A nanobody against the flavoprotein NrdI

The target was the flavoprotein NrdI from Lactobacillales: MTTLRILYTSISGNTKEFVESLQAYAAKEHKIDTDLPLIDLTEISDVTPDHEETTPYFAFVPTYLSSSNGIKNGDDELLTEALGEYISYKDNRKFCLGVIGSGDPLYEDQYVLTARQYSEKFGFPVLADYEQGGNDKDVARIYLTLRSAAEKQSK

The starting nanobody, numbered sequentially along its chain, was: QVQLQESGGGLVAAGGSLRLSCAASGNIFDKLYFGWYRQAPGKERELVASIGRHGFSTYADSVKGRFTISRDNAKNTVYLAMASLKPEDTAVYYCAARNAGGIFRFSVNPGAYPYWGQGTQVTVSS

Predicted complex (target, then binder):
């Protein structure tokens, strides 16, 4: 696989920044060794048309928690509905190799809750996680994780 | 314009089951997102479950594992299967619908939903 495909949703911009850092990292690695894959990014939002996926991809989701006191004074929870609906469309879920989640360790048992919910709902694994916006070590680690998962699928 | 009609409510003993139905009129059912809300006396209306066009669903923690939301696009109907009912589930249950998109697209806020049914009473006796 010469290109790793990432479908992601971003609420605060942190996920978008992380996957863009991943893409830049992949481009640098590819210049050194052309056998190392590039990364193709697609943001899924409420304006994204339904499309049938026919090639493997990875899903990146943030965790965005509502207040434990319900919807705190009317605040709305911003969720990953668009990506979840996209993955639910036709056979799209069978091409997802796994989900990568971000979280805040201060939320303890709700850490990366959205990614864990996707894994339970759709049946694909949580492949990796990172805290908040991630760092350079997270980028390198997760690139290797995605490569490993893609190589397993192609066997 | 969408019109929603709930049915299937009633009196049931604790531990029992009910299945609520929400029939939707109009020719845009397959483009709508649906939610079931409930309101107990003296309480605010709360989201129980939601379902998107392709079946992606969410649940309030209080009903997770006991309730199942589903939709049947051929019958233009949304269902709420309720099992292991408790007296605390006693409420008027409302079906609500909205279009996809907007900043409230996965919101628990009832203001995100422009279309509402009249409600159906569920009473769970101890």
């Amino acid at each position: 696989m010469t290109t790793l495909r990432i479908l992601y949703t971003s609420i605060s911009g942190n996920t978008k920044e992380f996957v863009e850092s991943l893409q830049a990292y992949a481009a640098k690695e590819h210049k050194i060794d052309t056998d190392l894959p590039l990364i193709d990014l697609t943001e899924i939002s409420d304006v994204t048309p339904d499309h049938e996926e026919t090639t493997p991809y990875f899903a990146f989701v943030p965790t965005y928690l509502s207040s434990s006191n319900g919807i705190k004074n009317g605040d709305d929870e911003l969720l990953t509905e668009a990506l979840g609906e996209y993955i639910s469309y036709k056979d799209n879920r069978k091409f997802c190799l796994g989900v990568i989640g971000s979280g805040d360790p201060l939320y303890e048992d709700q850490y990366v809750l959205t990614a864990r919910q996707y894994s339970e709902k759709f049946g694909f694994p949580v492949l990796a996680d990172y805290e908040q916006g991630g760092n350079d070590k997270d980028v390198a680690r997760i690139y290797l994780t995605l490569r490993s998962a893609a190589e397993k699928q192609s066997k | 314009q969408v019109q929603l009609q709930e049915s299937g409510g009633g009196l049931v003993a604790a531990g029992g089951s009910l299945r609520l139905s929400c029939a939707a009129s109009g020719n845009i059912f397959d483009k709508l997102y649906f939610g079931w809300y409930r309101q107990a006396p003296g309480k605010e209306r709360e989201l129980v479950a939601s379902i998107g066009r392709h079946g992606f669903s969410t649940y309030a923690d209080s009903v997770k594992g006991r309730f199942t939301i589903s939709r049947d696009n051929a019958k233009n109907t949304v269902y709420l299967a309720m099992a292991s009912l408790k007296p605390e589930d006693t409420a008027v249950y409302y079906c609500a619908a909205r279009n996809a998109g907007g900043i409230f697209r996965f919101s628990v806020n009832p203001g995100a939903y422009p279309y509402w049914g009249q409600g159906t009473q569920v009473t769970v006796s101890s």

All structures and binding changes were computed from modelled interfaces, not measured.

Given p.Tyr33His/p.Phe56Met/p.Ser107Arg, the first mutant was expected to bind less well than the starting design, which served as the baseline. The mutations fell in CDR1, CDR2 and CDR3, the nanobody's recognition loops. Neither protein could be placed reliably on the target, so no contact explained the difference.

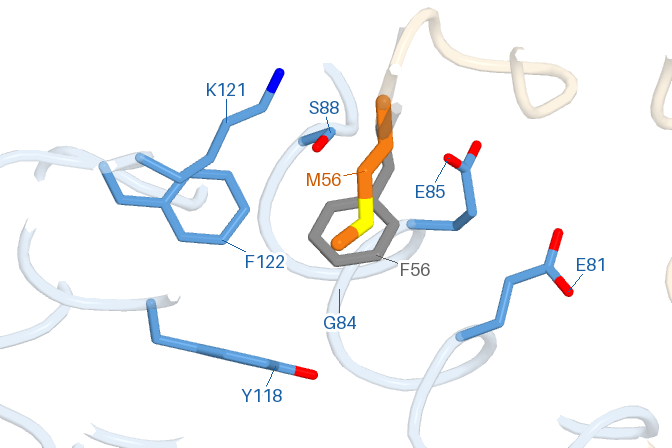
Close-up of p.Phe56Met, with the old side chain gray, the new one orange, and target residues including Glu85, Tyr118 and Phe122 blue. Here and below, any dashes link polar atoms that lie close in one sampled model; a bond that most other predictions lack is treated as absent in the text.

Predicted binding after p.Tyr33His/p.Gly52Met/p.Gly55Asp was reduced. Giving side chains to two CDR2 glycines may have restricted that loop's shape, but the binding mode remained unresolved.

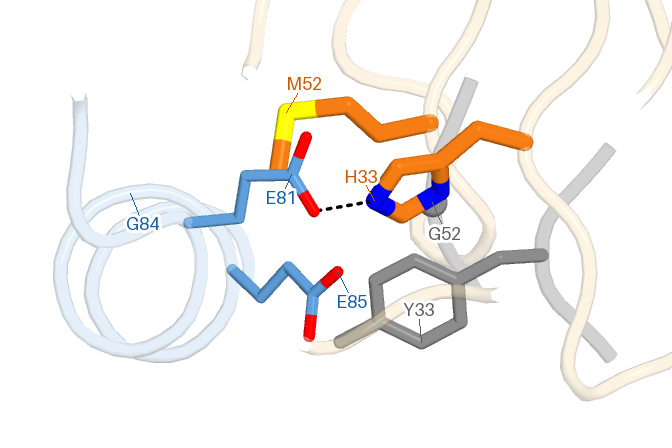
Mutations p.Tyr33His/p.Gly52Met with target Glu81, Gly84 and Glu85.

Where p.Phe56Ser/p.Arg98Tyr/p.Asn109Arg was introduced, modelled affinity slipped. CDR2 lost an aromatic ring and a positive charge moved along CDR3, with no dependable interface to interpret.

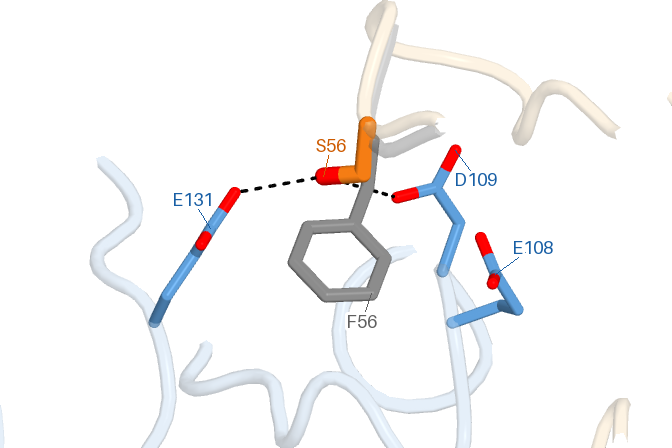
Mutation p.Phe56Ser with target Glu108, Asp109 and Glu131.

What p.Phe56Asp did was reduce predicted binding. A carboxylate apparently served this CDR2 position less well than a hydrophobic ring, although the partners of both were uncertain.

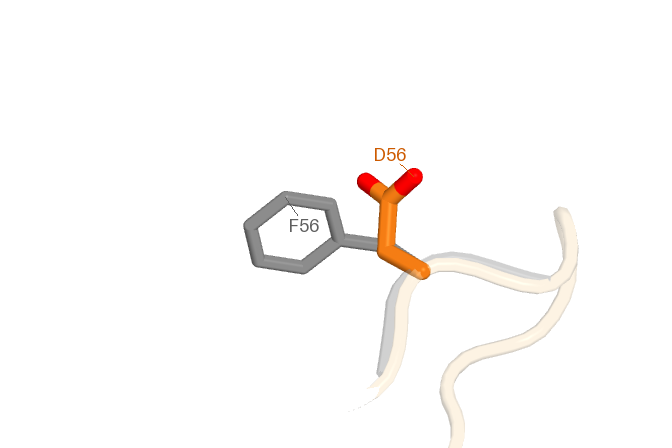
Mutation p.Phe56Asp, with no target residue near enough to draw.

Given p.Arg98Asn/p.Asn109Arg, the mutant was expected to fall short of the baseline in binding. This exchange within CDR3 preserved net charge and left the nanobody's position on the target in doubt.

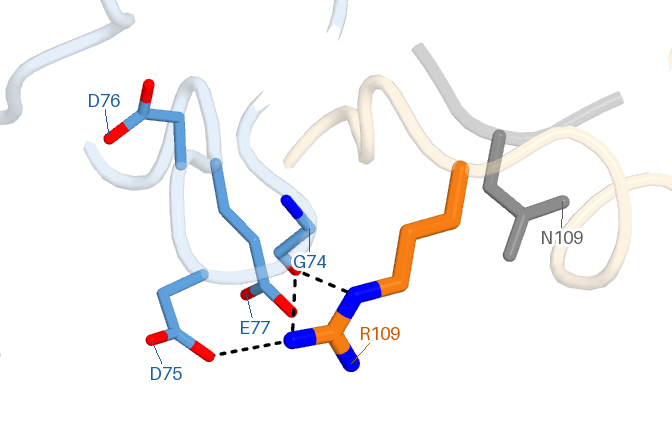
Mutation p.Asn109Arg with target Asp75, Asp76 and Glu77.

Binding after p.His54Tyr/p.Phe56Arg/p.Arg98His was computed to be weaker. Adding an arginine to CDR2 while removing one from CDR3 gave no credible complex either, and the starting design remained the baseline.

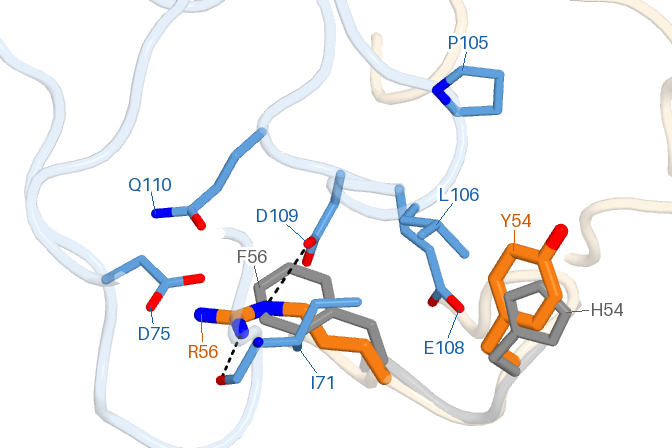
Mutations p.His54Tyr/p.Phe56Arg with target residues including Asp75, Glu108 and Asp109.

Where p.Tyr33Ser/p.Val108Ser was made, predicted affinity climbed, and this mutant became the baseline. A defined interface emerged, in which Ser33 of CDR1 hydrogen-bonded to target Glu81, while Ser108 of CDR3 had no lasting partner. The short serine plausibly offered the carboxylate a hydroxyl without the bulk of a ring, although this pair alone could not apportion the credit.

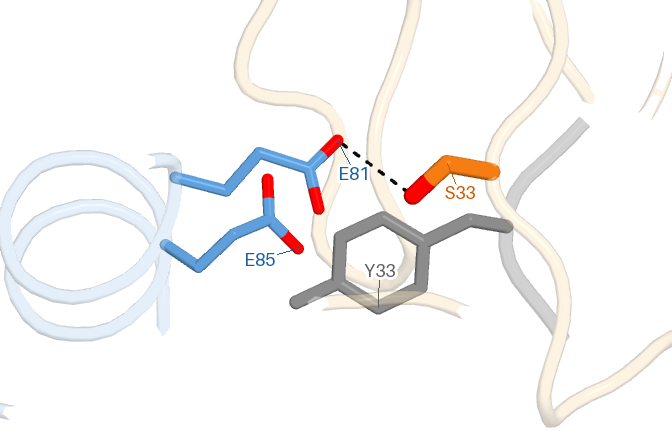
Mutation p.Tyr33Ser with target Glu81 and Glu85.

The effect of p.Ser57Asp/p.Ala100Pro/p.Ser107Ile was to boost predicted binding greatly, and all three were carried forward. In CDR2, Ser57 had hydrogen-bonded to target Lys121, whereas Asp57 made a salt bridge and a backbone hydrogen bond with it. In CDR3, residue 100 went from grazing target Glu81 to grazing Asp46. Binder Ser107 had rested against target Asp76, but Ile107 lay against Leu79 and Glu81 and paired its backbone with that of Leu79.

The nanobody also shifted, giving up backbone hydrogen bonds from its Gly101, Gly102 and Phe104, while its Phe56, Thr58 and Phe106 gained packing against target Glu81, Leu79 and Ile11, respectively. Charge pairing and hydrophobic burial may both have helped, but no mutation was tested alone.

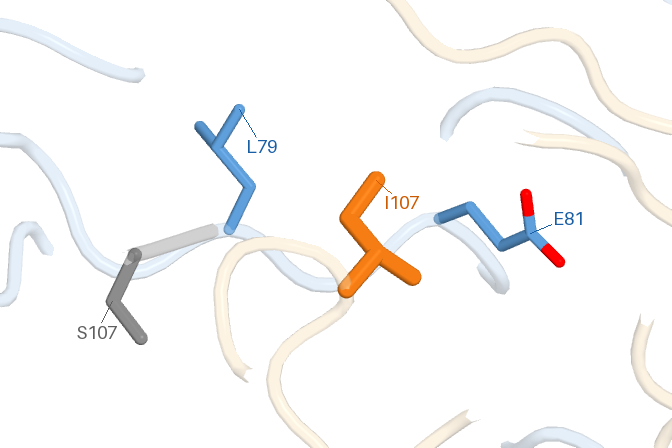
Mutation p.Ser107Ile with target Leu79 and Glu81.

Given p.Gly101Trp/p.Ser108Asn, the mutant was expected to bind far less well than the baseline. In CDR3, Trp101 only brushed target Asp46 and Val47, as glycine had. Binder Asn108 replaced serine's glancing contacts with hydrogen bonds to the backbone of target Glu77 and Leu79 and packing against Leu79, and binder Arg105 bonded to the backbone of target Ile11. These apparent gains did not explain the loss.

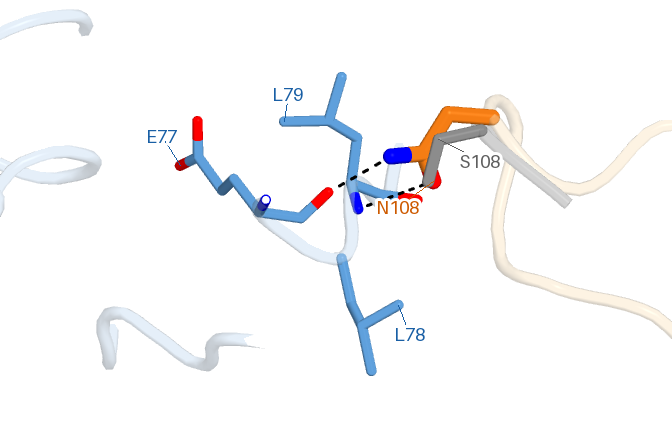
Mutation p.Ser108Asn with target Glu77, Leu78 and Leu79.

Predicted binding after p.Phe106Trp was sharply reduced. Phe106 of CDR3 had nestled among target Ile11, Tyr64, Leu78 and Thr80, whereas tryptophan lay against Ser66. The nanobody moved, and its Ile107 lost the backbone pairing with target Leu79. The larger indole probably did not fit this mostly nonpolar patch.

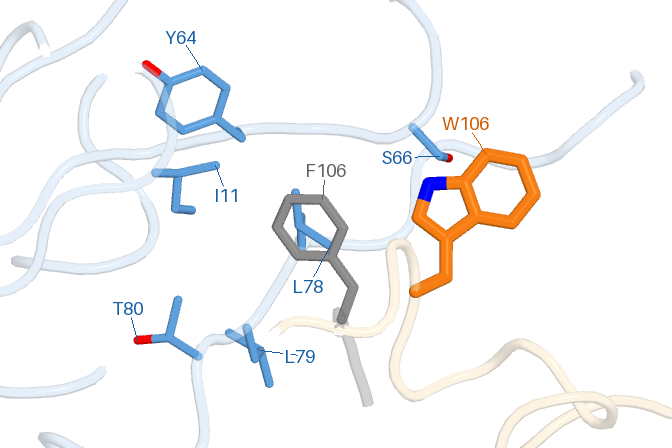
Mutation p.Phe106Trp with target residues including Ile11, Tyr64, Ser66 and Leu78.

Where p.Arg105Pro was made, modelled affinity rose, giving a new baseline. Arg105 of CDR3 had only skimmed target Leu79 and Thr80, while proline settled against Thr80. The gain came even though binder Asp57 lost its backbone hydrogen bond to target Lys121 and binder Phe106 lost contact with target Tyr64. Proline restricts backbone rotation and may have held the loop in a suitable shape.

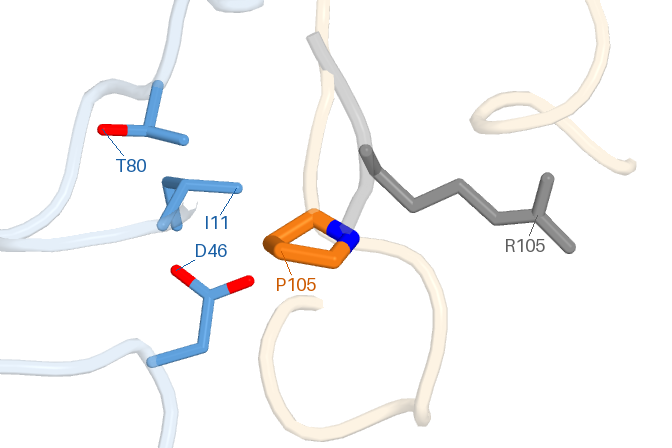
Mutation p.Arg105Pro with target Ile11, Asp46 and Thr80.

What p.Pro105Trp/p.Phe106Met did was lower computed binding. Binder residue 105 left target Thr80 for Glu77, and methionine found no steady replacement for phenylalanine's contacts with target Ile11, Leu78 and Thr80. The shifted nanobody gained backbone hydrogen bonds elsewhere but lost, among other contacts, the salt bridge from its Arg98 to target Asp46. The compact rings seemed to seat CDR3 better.

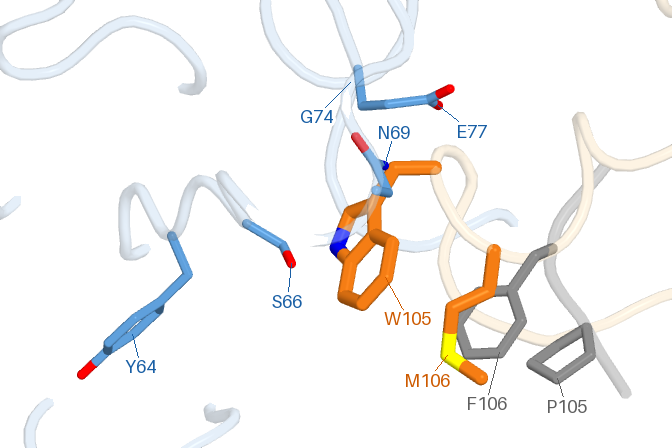
Mutations p.Pro105Trp/p.Phe106Met with target residues including Tyr64, Ser66 and Glu77.

Given p.Lys31Asp/p.Ile103Pro, the mutant was expected roughly to equal the baseline in binding, and it was not adopted. Neither CDR1 position 31 nor CDR3 position 103 engaged the target consistently before or after, which probably explained why a charge reversal and a proline were tolerated.

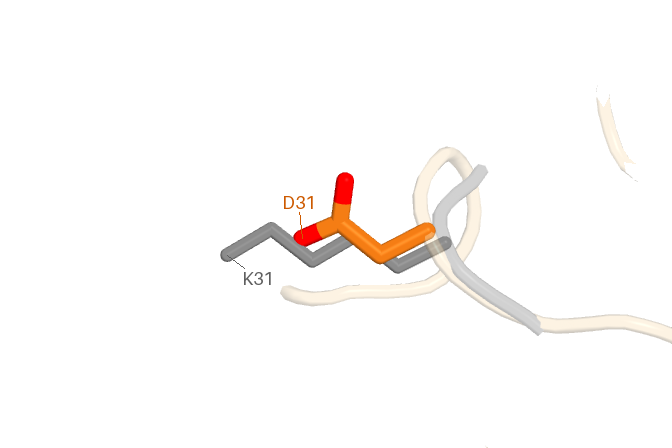
Mutation p.Lys31Asp, with no target residue near enough to draw.

Binding after p.Ser33Tyr was predicted to be much weaker. The restored tyrosine leaned on target Glu81 and Glu85 in place of serine's hydrogen bond to Glu81. The nanobody shifted, and its Gly55, Arg98 and Phe106 lost their respective interactions with target Glu85, Asp46 and Ile11. This reversion isolated the value of binder Ser33 and suggested that a bulky ring there displaced the neighbouring loops.

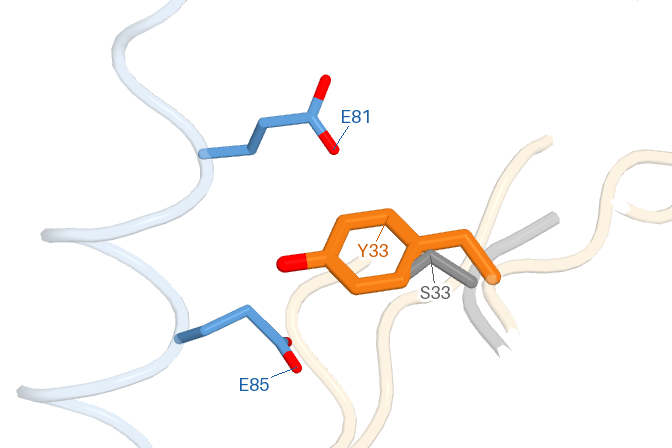
Mutation p.Ser33Tyr with target Glu81 and Glu85.

Where p.Phe56Val/p.Phe106Leu/p.Ser108Asn was introduced, modelled affinity fell steeply. Binder Phe56 had spanned target helix residues Glu81 aside, namely Gly84, Glu85, Tyr118, Lys121 and Phe122, and also reached loop residue Glu81; valine retained only Glu85 and Phe122. Binder Leu106 moved to target Ser66, and binder Asn108 lost serine's hydrogen bond and packing with target Leu79. Smaller aliphatic groups probably covered these surfaces poorly, though the nanobody shifted and the three effects could not be separated.

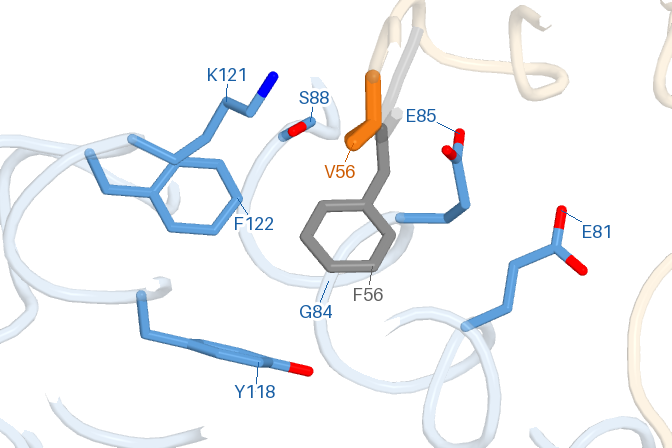
Mutation p.Phe56Val with target residues including Glu85, Tyr118 and Phe122.

The effect of p.Ser33Tyr/p.Asp57Ser was to cut predicted binding severely. Tyrosine again traded the hydrogen bond to target Glu81 for packing, and binder Ser57 made a backbone hydrogen bond to target Lys121 instead of a salt bridge. The losses elsewhere resembled those with p.Ser33Tyr alone, so the cost of removing the charge remained unclear.

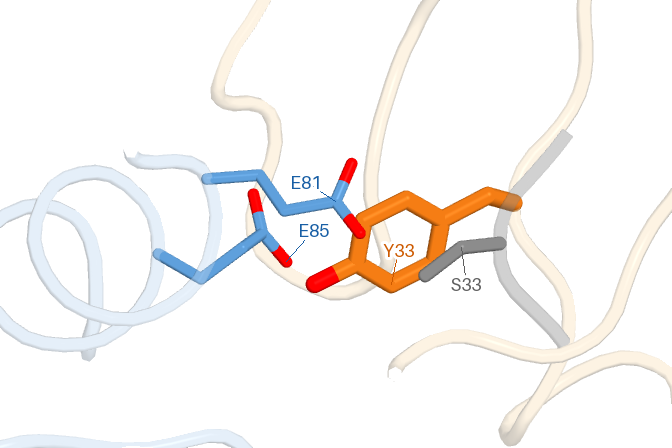
Mutation p.Ser33Tyr in the double mutant, with target Glu81 and Glu85.

Given p.Gly55Asn/p.Phe56Ile, the mutant was expected to fall far short of the baseline in binding. Both original CDR2 residues had made backbone hydrogen bonds to target Glu85, but the mutant could no longer be placed reliably. The loop may have needed glycine's conformational freedom, phenylalanine's broad face, or both.

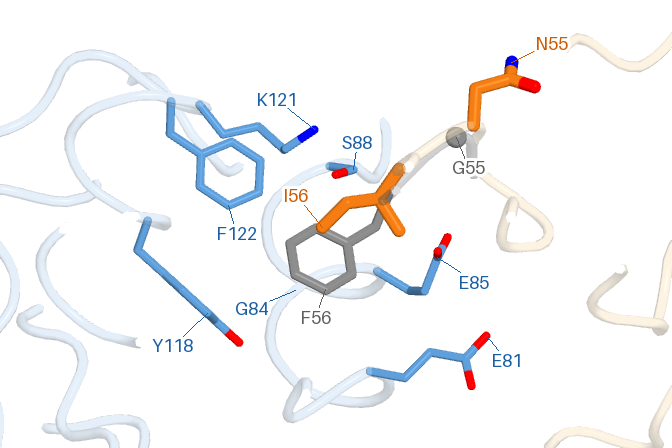
Mutations p.Gly55Asn/p.Phe56Ile with target residues including Glu85, Ser88 and Phe122.

Computed binding after p.Arg98Leu/p.Phe106Arg was greatly reduced, and no trustworthy complex remained. In CDR3, leucine could not reproduce the salt bridges from Arg98 to target Asp46 and Glu81, while Arg106 put a charge where a ring had met target Ile11 and Leu78. Either mismatch could have been responsible.

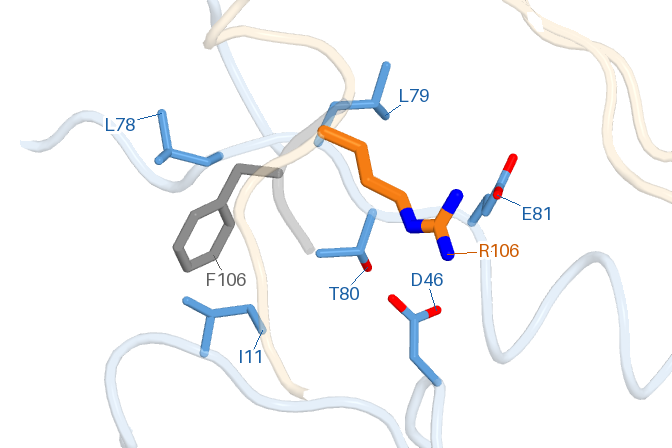
Mutation p.Phe106Arg overlaid on the baseline complex, with target residues including Ile11, Leu78 and Thr80.

The best design carried p.Tyr33Ser/p.Ser57Asp/p.Ala100Pro/p.Arg105Pro/p.Ser107Ile/p.Val108Ser, had a confidently modelled interface, and was predicted to bind far better than the starting nanobody: QVQLQESGGGLVAAGGSLRLSCAASGNIFDKLSFGWYRQAPGKERELVASIGRHGFDTYADSVKGRFTISRDNAKNTVYLAMASLKPEDTAVYYCAARNPGGIFPFISNPGAYPYWGQGTQVTVSS

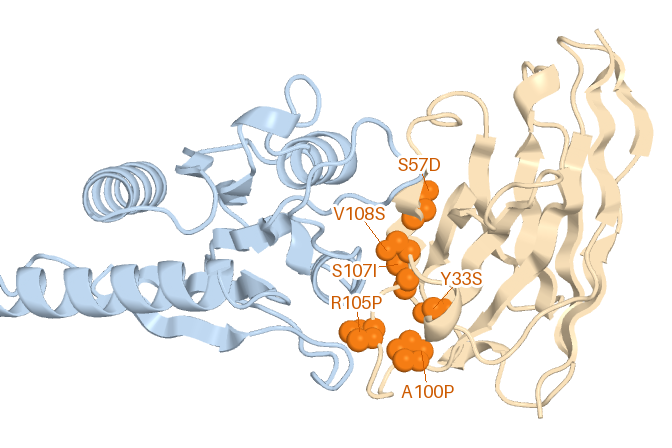
The final complex, with the target pale blue, the binder pale orange and the mutated side chains as orange spheres.

The predictions favored a binder that met this largely acidic site with well-placed polar groups and closely fitted hydrophobic ones. On the polar side, a small hydroxyl at binder position 33 served target Glu81, arginine at 98 paired with target Asp46 and Glu81, and aspartate at 57 complemented target Lys121. In CDR2, Arg53 and His54 engaged target Asp50, the backbone from 53 to 56 bonded to target Glu85, and the ring of Phe56 covered the helical surface around target Tyr118 and Phe122.

In CDR3, the predictions favored proline at 105 against target Thr80 and phenylalanine at 106 against target Ile11, Leu78 and Thr80. Binder Ile107 and Ser108 followed the target backbone at Leu79, and binder Pro100 rested on target Asp46, though their individual worth was untested. The clearest things to avoid were tyrosine at binder position 33 and tryptophan at 106. Combinations that replaced the binder's Gly55, Phe56 or Arg98 also fared poorly, and added hydrogen bonds alone did not ensure stronger predicted binding.